Substitutions in a nanobody designed against a DUF3310 domain

The surface covered by the binder was a largely helical face of a bacterial DUF3310 domain-containing protein, where aromatic and aliphatic side chains lay among polar and basic ones. The binder was a 124-residue nanobody (VHH). All structures and effects on binding described here were computed by structure prediction, and none was measured in a laboratory.

Target sequence: MGAVEDSVKHPGHYTSHPSGVEVIEITRHESFLRGNILKYVLRAPRKGNELEDLRKAQTYLAWEIERVERENA

Starting binder sequence: QVQLQESGGGLVQAGGSLRLSCTVSGRTLSDLNLGWFRQAAGKGREFVAAMEGEYGFTYHTDSVKGRFTISKDSAKNTMYLQMNSLKPEDTAVYYCAHLLPTGPGFTTSAVDNWGQGTQVTVSS

Predicted complex (target, then binder):
Amino acid sequence: MGAVEDSVKHPGHYTSHPSGVEVIEITRHESFLRGNILKYVLRAPRKGNELEDLRKAQTYLAWEIERVERENA
Amino acid sequence: QVQLQESGGGLVQAGGSLRLSCTVSGRTLSDLNLGWFRQAAGKGREFVAAMEGEYGFTYHTDSVKGRFTISKDSAKNTMYLQMNSLKPEDTAVYYCAHLLPTGPGFTTSAVDNWGQGTQVTVSS
Repeated sequence: MGAVEDSVKHPGHYTSHPSGVEVIEITRHESFLRGNILKYVLRAPRKGNELEDLRKAQTYLAWEIERVERENA
Repeated sequence: QVQLQESGGGLVQAGGSLRLSCTVSGRTLSDLNLGWFRQAAGKGREFVAAMEGEYGFTYHTDSVKGRFTISKDSAKNTMYLQMNSLKPEDTAVYYCAHLLPTGPGFTTSAVDNWGQGTQVTVSS
């Protein structure tokens, strides 16, 4: 299939991800913590602040784990 | 450095509504995680709600879930807190806050910078 170029040629407001899927379409109804985790993980290889973004995701994941633990206690 | 300015507080009867605004300067709202905290007389500041500025991911504490809605207007660099079905226990000074992923969760340890606060008073 030689038409993979659609994801690369889409207008900028749709997505920067090579798949052509916008982050908002994956995360539209996610909570603050889950949305931020996904955002930073997906952004990290593309923005030049990879370690910093992964560290941010790590911290928010820790908060989300604690929230889940509290609800299950 | 981010600067935060709240407005929209006031006196309202129980069951009423108010909309708070937080205008951001020095930074673009879309680059930030922002939150609302409140402080009732004689108490500490407690977390109310948070919003991620680019995609609009939100979280509300249980006591306001379903009654408060956080939103934004990126063109005005402004975050809002729509407060419906207000109760006397919602009476507090409300603060806009810039949030960082620091500390053990949605506590004041996650706040990098505060607005000046706006008073909300809900009468019975």

Residues are numbered sequentially along each chain, without an antibody numbering scheme, and substitutions always refer to the binder. In the starting model, all three binding loops (CDR1 to CDR3) reached the target. Binder residues N33, A50, E52, F57 and F106 surrounded target F32, while binder E52 and E54 formed salt bridges with target K39. CDR3 extended over the target helix bearing Y60 and W63. Each round altered the running best, initially this design, and was compared with it.

Round 1. L99S was introduced, and the binder was predicted to bind the target less readily. L99, in CDR3, had only grazed target F32, yet with serine the complex could not be modelled reliably. So slight a contact did not explain the loss, although the hydrophobic side chain may have supported the loop itself.

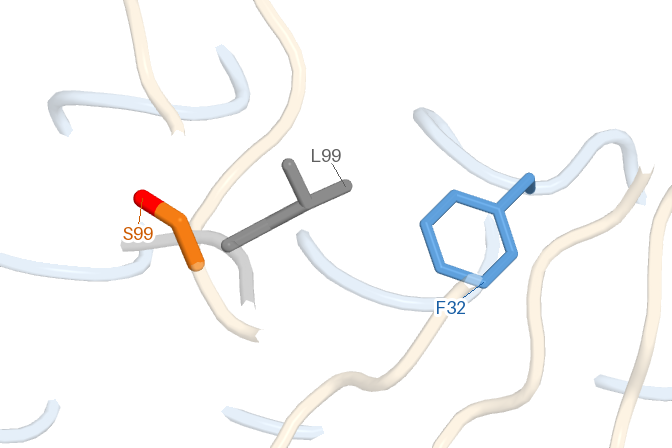
L99S beside target F32, with the old side chain in gray, the new one in orange and target residues in blue, as in the other close-ups. The close-ups each come from a single predicted structure, whose polar contacts are dashed; some don't hold up in repeat predictions, and the text doesn't count them.

Round 2. With N33M in place, the binder was predicted to underperform the running best. In CDR1, N33 had rested against target F32 and hydrogen-bonded to target N36 and Y60. The methionine variant had no dependable placement. Methionine can cover an aromatic ring but lacks an amide, so the missing hydrogen bonds were a plausible cause.

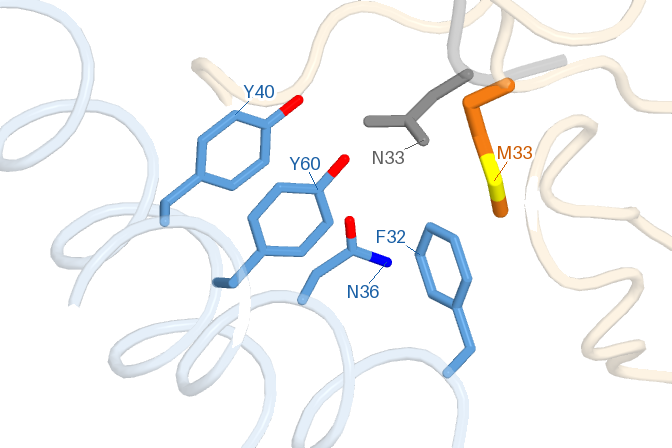
N33M with target F32, N36, Y40 and Y60.

Round 3. The binder with P101T fell behind the running best in predicted binding. P101, in CDR3, had lain against target K56, T59 and Y60, whereas threonine left the binder's position uncertain. Proline offers a compact nonpolar surface and restrains the backbone, and either property may have mattered in this pose.

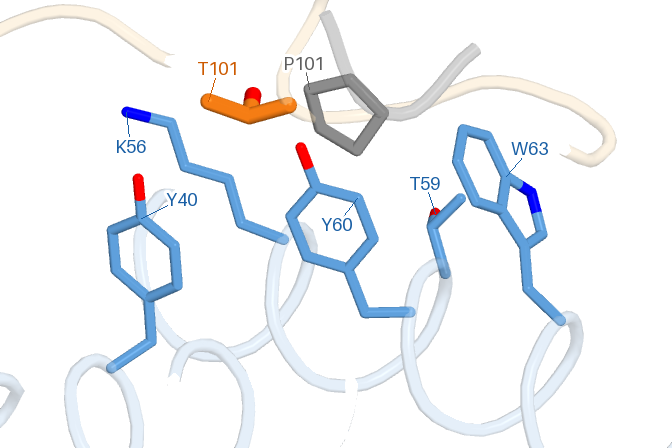
P101T laid onto the earlier design's pose, with target Y40, K56, T59, Y60 and W63.

Round 4. The P101L variant was assessed, and its predicted binding was weaker than that of the running best. Leucine kept the position nonpolar, but no trustworthy arrangement emerged to replace proline's contacts with target K56, T59 and Y60. Hydrophobicity alone therefore seemed insufficient.

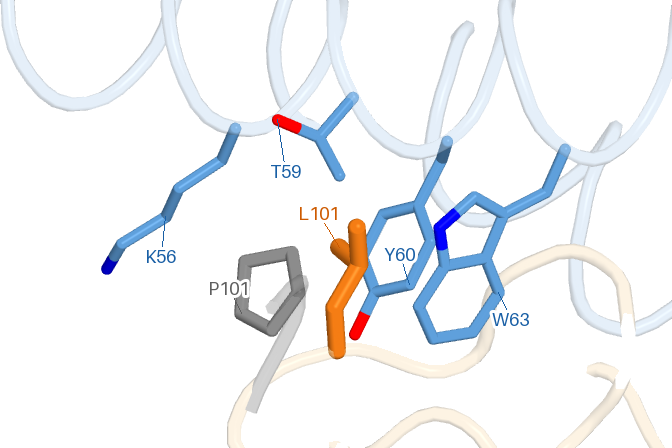
P101L laid onto the earlier design's pose, with target K56, T59, Y60 and W63.

Round 5. After T102F+G103A, the binder was expected to engage the target less readily. In CDR3, T102 had brushed target T59 and W63, and the backbone of G103 had hydrogen-bonded to that tryptophan. The variant could not be positioned with confidence. A bulky ring or the loss of glycine's flexibility could have disturbed the loop, but the two effects were not separated.

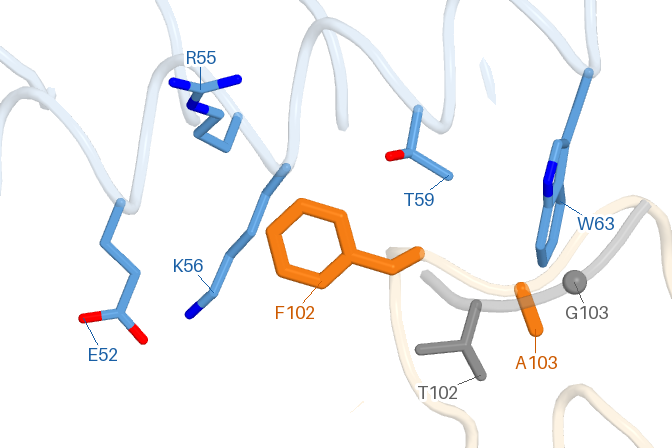
T102F+G103A laid onto the earlier design's pose, with target E52, R55, K56, T59 and W63.

Round 6. With N33Q+Y59S+G103S in place, the binder roughly matched the running best in predicted binding. Binder Q33 kept the contact with target F32 and the hydrogen bond to target N36, but lost the bond to target Y60. In CDR2, S59 hydrogen-bonded to the backbone of target F32, a residue that Y59 had scarcely reached. S103 only skimmed target W63, giving up glycine's hydrogen bond. Binder P104 gained contact with target W63 and E66, while binder P101 left target K56. Gains and losses may have cancelled, and the starting design was retained.

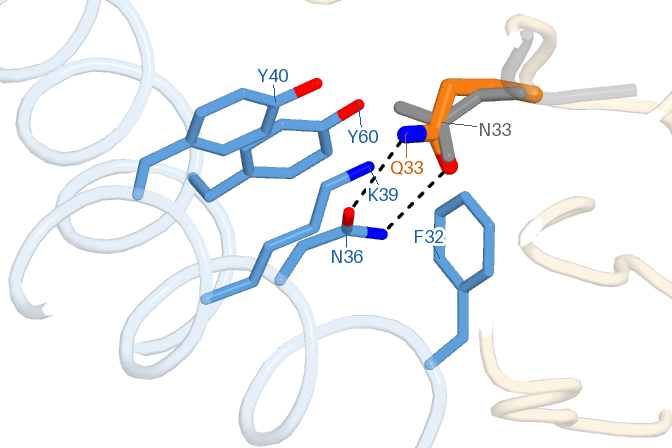
N33Q with target F32, N36, K39, Y40 and Y60.

Round 7. The binder with P101E was predicted to underperform the running best. Glutamate might in principle have paired with target K56, but no convincing complex replaced the one in which proline met target K56, T59 and Y60. As with threonine and leucine, the loss of proline's shape or rigidity was a likely explanation.

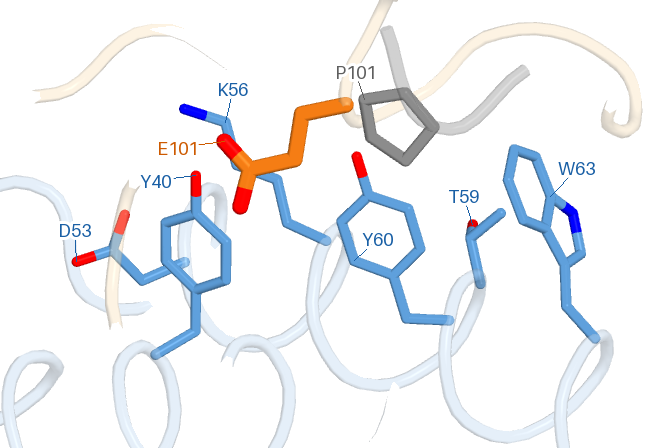
P101E laid onto the earlier design's pose, with target Y40, D53, K56, T59, Y60 and W63.

Round 8. For the E52D+G53L variant, computed binding was stronger than for the running best. In CDR2, the shorter D52 kept the salt bridge to target K39 but lost contact with target F32. Position 53 had no consistent target contact as either glycine or leucine. Meanwhile binder D31, in CDR1, gained a salt bridge to target K39 and both hydrogen-bonded to and lay against target Y40. The benefit may thus have been indirect, and neither substitution could be credited alone. Both were carried forward.

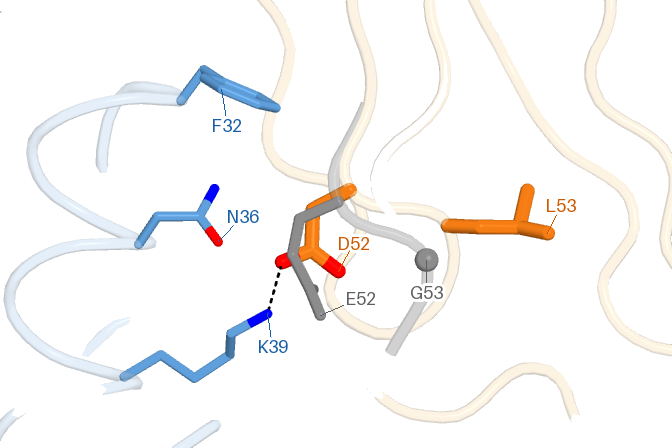
E52D+G53L with target F32, N36 and K39.

Round 9. N33Q+P101Q was introduced, and the binder was predicted to bind far less readily. Binder N33 and P101 had both contacted target Y60, along with target F32 and N36 for the former and target K56 and T59 for the latter. With both replaced, the model found no reliable pose. Q33 had been accommodated in round 6, which cast more suspicion on P101Q without isolating it.

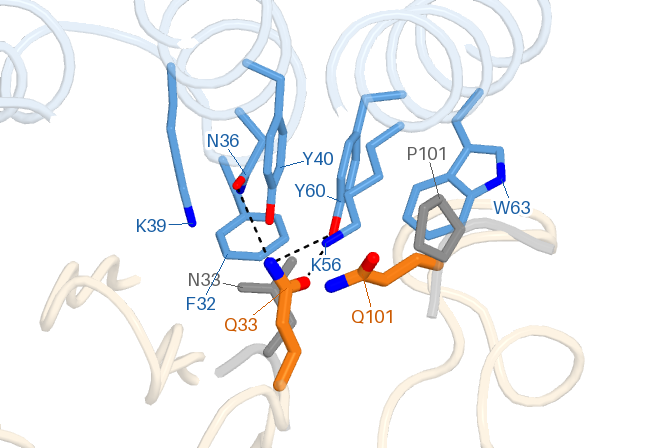
N33Q+P101Q with target F32, N36, K39, Y40, K56, Y60 and W63.

Round 10. With P101Q+G103S in place, the binder fell far below the running best in predicted binding. The original CDR3 residues had supplied contacts with target K56, T59 and Y60 and a backbone hydrogen bond to target W63. The variant's placement was unresolved, possibly because replacing both proline and glycine changed the loop's preferred shape.

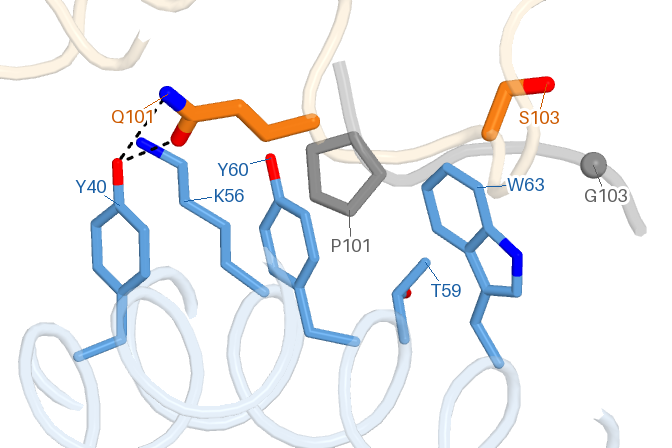
P101Q+G103S with target Y40, K56, T59, Y60 and W63.

Round 11. The binder with Y55V+T58S was predicted to underperform the running best by a wide margin. In CDR2, Y55 had covered target V23, I24 and K39, and T58 had formed a main-chain hydrogen bond with target F32. No credible complex was obtained. Serine could in principle keep that bond, whereas valine lacks tyrosine's reach, making Y55V the likelier but unproven cause.

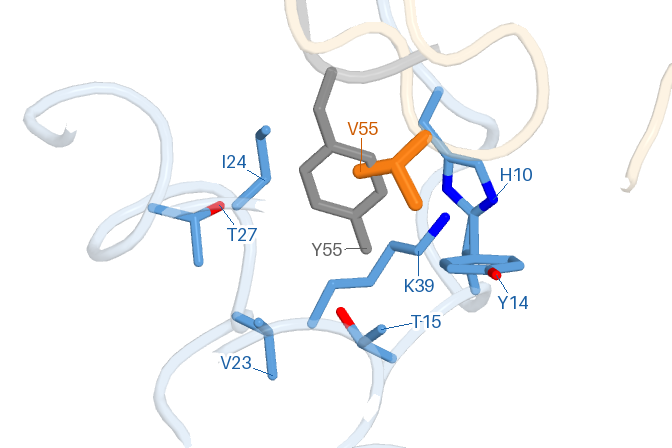
Y55V with target H10, Y14, T15, V23, I24, T27 and K39.

Round 12. G103S was assessed alone, and the variant was predicted to bind less strongly than the running best. Serine lost the backbone hydrogen bond to target W63 and only grazed target T59. Binder P104 gained contacts with target A62, W63 and E66, but binder P101 left target K56, binder F106 left target L33, and binder T58 lost its main-chain bond to target F32. Glycine apparently allowed a loop shape that better suited the wider interface.

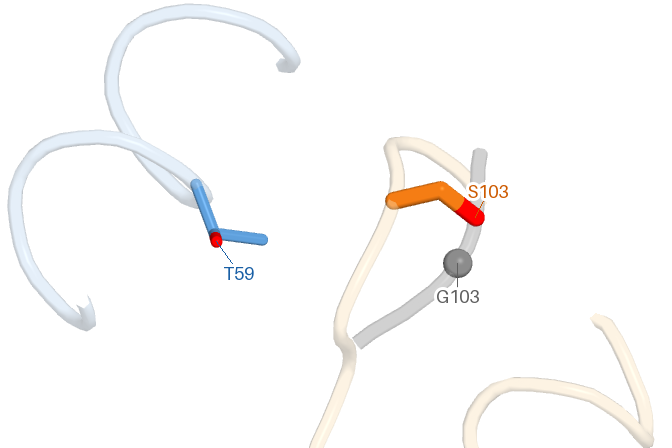
G103S beside target T59.

Round 13. After Y59S, the binder was expected to bind the target more readily. Binder Y59, which in the running best lay against target F32, gave way to a serine that hydrogen-bonded to that residue's backbone. Binder D52 also gained contact with target F32. The small hydroxyl side chain probably permitted a closer fit than the ring had. The substitution was carried forward.

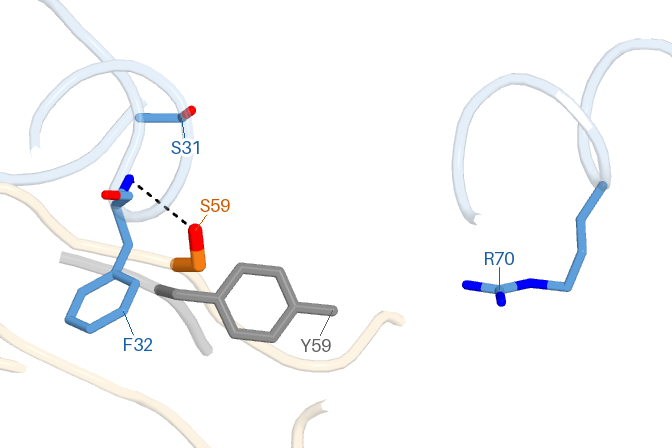
Y59S with target S31, F32 and R70.

Round 14. With only P101Q in place, the binder was predicted to perform far worse than the running best. Proline's contacts with target K56, T59 and Y60 gave way to an ill-defined complex. Glutamine was thus sufficient for a large loss in this background, consistent with the pose relying on proline.

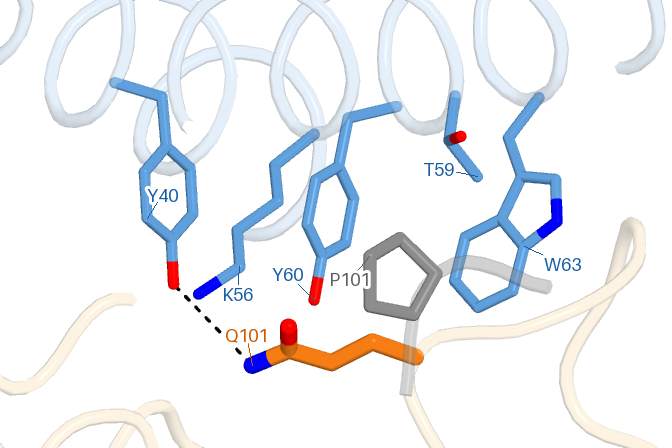
P101Q with target Y40, K56, T59, Y60 and W63.

Round 15. The binder with D31E+D52M+G105I trailed the running best by a large margin in predicted binding. Binder D31 had formed salt bridges with target K39, R43 and K56, besides touching and hydrogen-bonding to target Y40. Binder D52 had met target F32 and K39, and G105, in CDR3, had brushed target W63. The variant could not be placed reliably. Lengthening one acid, removing another and adding bulk to CDR3 could each have contributed.

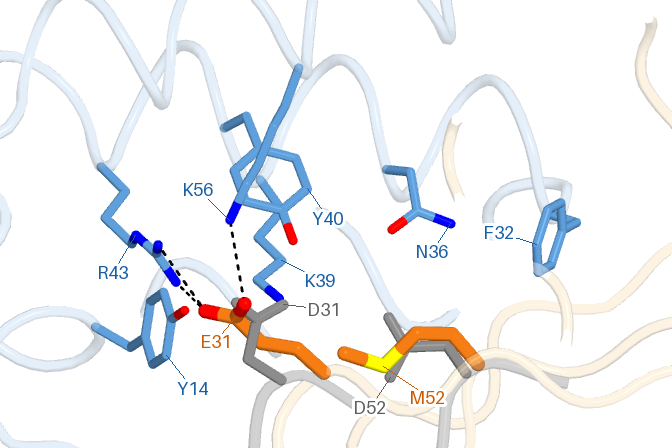
D31E+D52M with target Y14, F32, N36, K39, Y40, R43 and K56.

Round 16. P101Q+G103S was assessed again, now alongside S59, and computed binding was far weaker than for the running best. No dependable pose replaced the CDR3 contacts with target K56, T59, Y60 and W63. Each substitution had been unfavorable alone, and S59 evidently did not compensate for the pair.

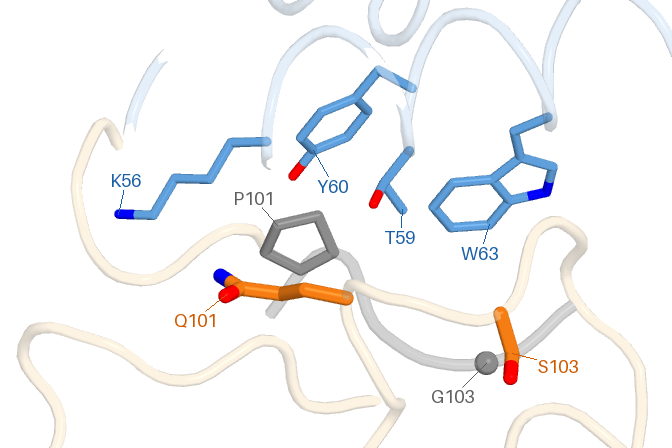
P101Q+G103S with target K56, T59, Y60 and W63.

Round 17. D31S+N33D was introduced, and the binder was predicted to bind much less readily. Serine removed the charge that had paired with target K39, R43 and K56, while aspartate replaced the amide that had bonded to target N36 and Y60. The binder's position became uncertain. An acid two residues along apparently could not stand in for D31, although either change might have caused the loss.

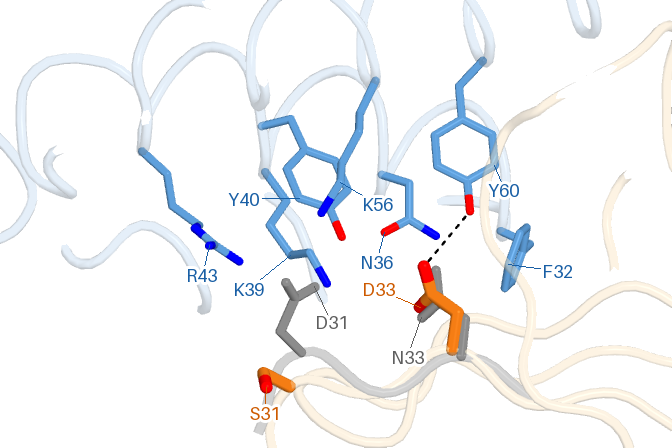
D31S+N33D with target F32, N36, K39, Y40, R43, K56 and Y60.

Round 18. With D31P in place, the binder was predicted to underperform the running best substantially. Proline lay against target K39, but the salt bridges and the contacts with target Y40 disappeared, as did the bond from binder S59 to the backbone of target F32. This single change suggested that the basic patch needed an acidic partner, though proline may also have distorted CDR1.

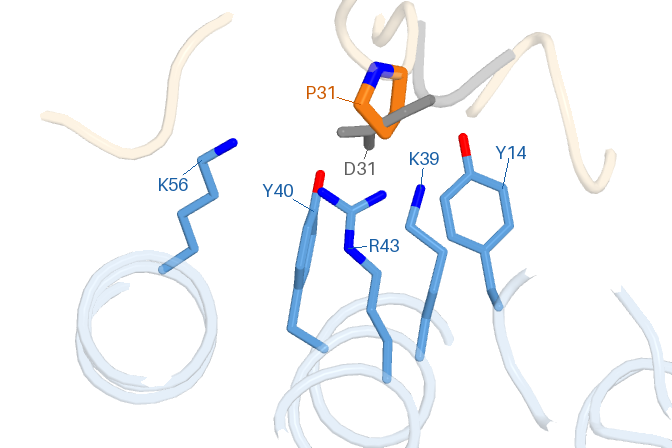
D31P with target Y14, K39, Y40, R43 and K56.

Round 19. The binder with N33Q+L99I+P101Q was predicted to outbind the running best, and the pose shifted. Binder Q33 kept target F32 and N36 but lost the bond to target Y60. I99 made no consistent target contact, where leucine had grazed target F32, and Q101 only skimmed target N36 and Y60. Binder D31 lost target Y40 and K56. In exchange, binder E54 and Y55 reached target T15, and Y55 hydrogen-bonded to the backbone of target Y14. The new pose may have relied more on CDR2 and less on proline. The variant differed from that of round 9 by both L99I and Y59S, so no single substitution could be credited. All three new substitutions were kept.

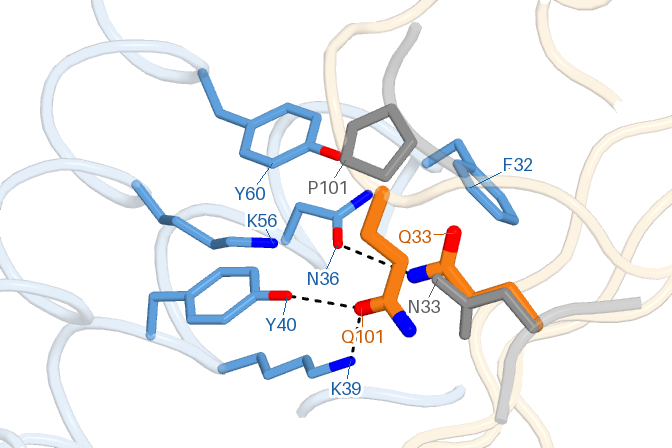
N33Q+P101Q, with the old binder laid onto the new pose, beside target F32, N36, K39, Y40, K56 and Y60.

The best design overall was that of round 19, carrying N33Q+E52D+G53L+Y59S+L99I+P101Q. Its predicted binding was far better than that of the starting design, although its interface was modelled with only moderate confidence.

Final binder sequence: QVQLQESGGGLVQAGGSLRLSCTVSGRTLSDLQLGWFRQAAGKGREFVAAMDLEYGFTSHTDSVKGRFTISKDSAKNTMYLQMNSLKPEDTAVYYCAHILQTGPGFTTSAVDNWGQGTQVTVSS

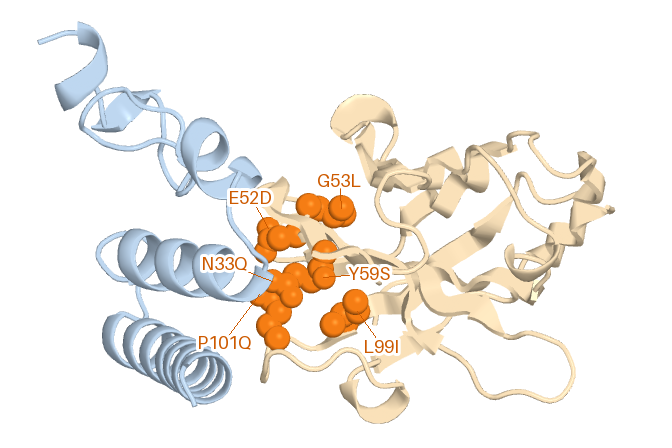
The whole final complex, with the target in pale blue, the binder in pale orange and side chains that differ from the start as orange spheres.

Taken together, the predictions favored a binder that enclosed target F32, here with Q33, A50, F57, S59 and F106. An amide at binder position 33 supplied a hydrogen bond to target N36, and serine was preferred to tyrosine at position 59. The basic target residues K39 and R43 suited acidic partners, with binder D31 reaching both and D52 reaching K39. Aromatic residues at binder positions 55 and 57 covered the surface around target T27, with Y55 extending to the target loop at Y14 and T15, while binder P104 met target W63.

The predictions argued against removing the charge at binder position 31, and against methionine at 33, serine at 99 or serine at 103. Shrinking Y55 was also suspect, though tested only in combination. Replacing P101 was unfavorable except in one combination that shifted the pose, so the predictions favored keeping proline there unless accompanying substitutions supported a different fit.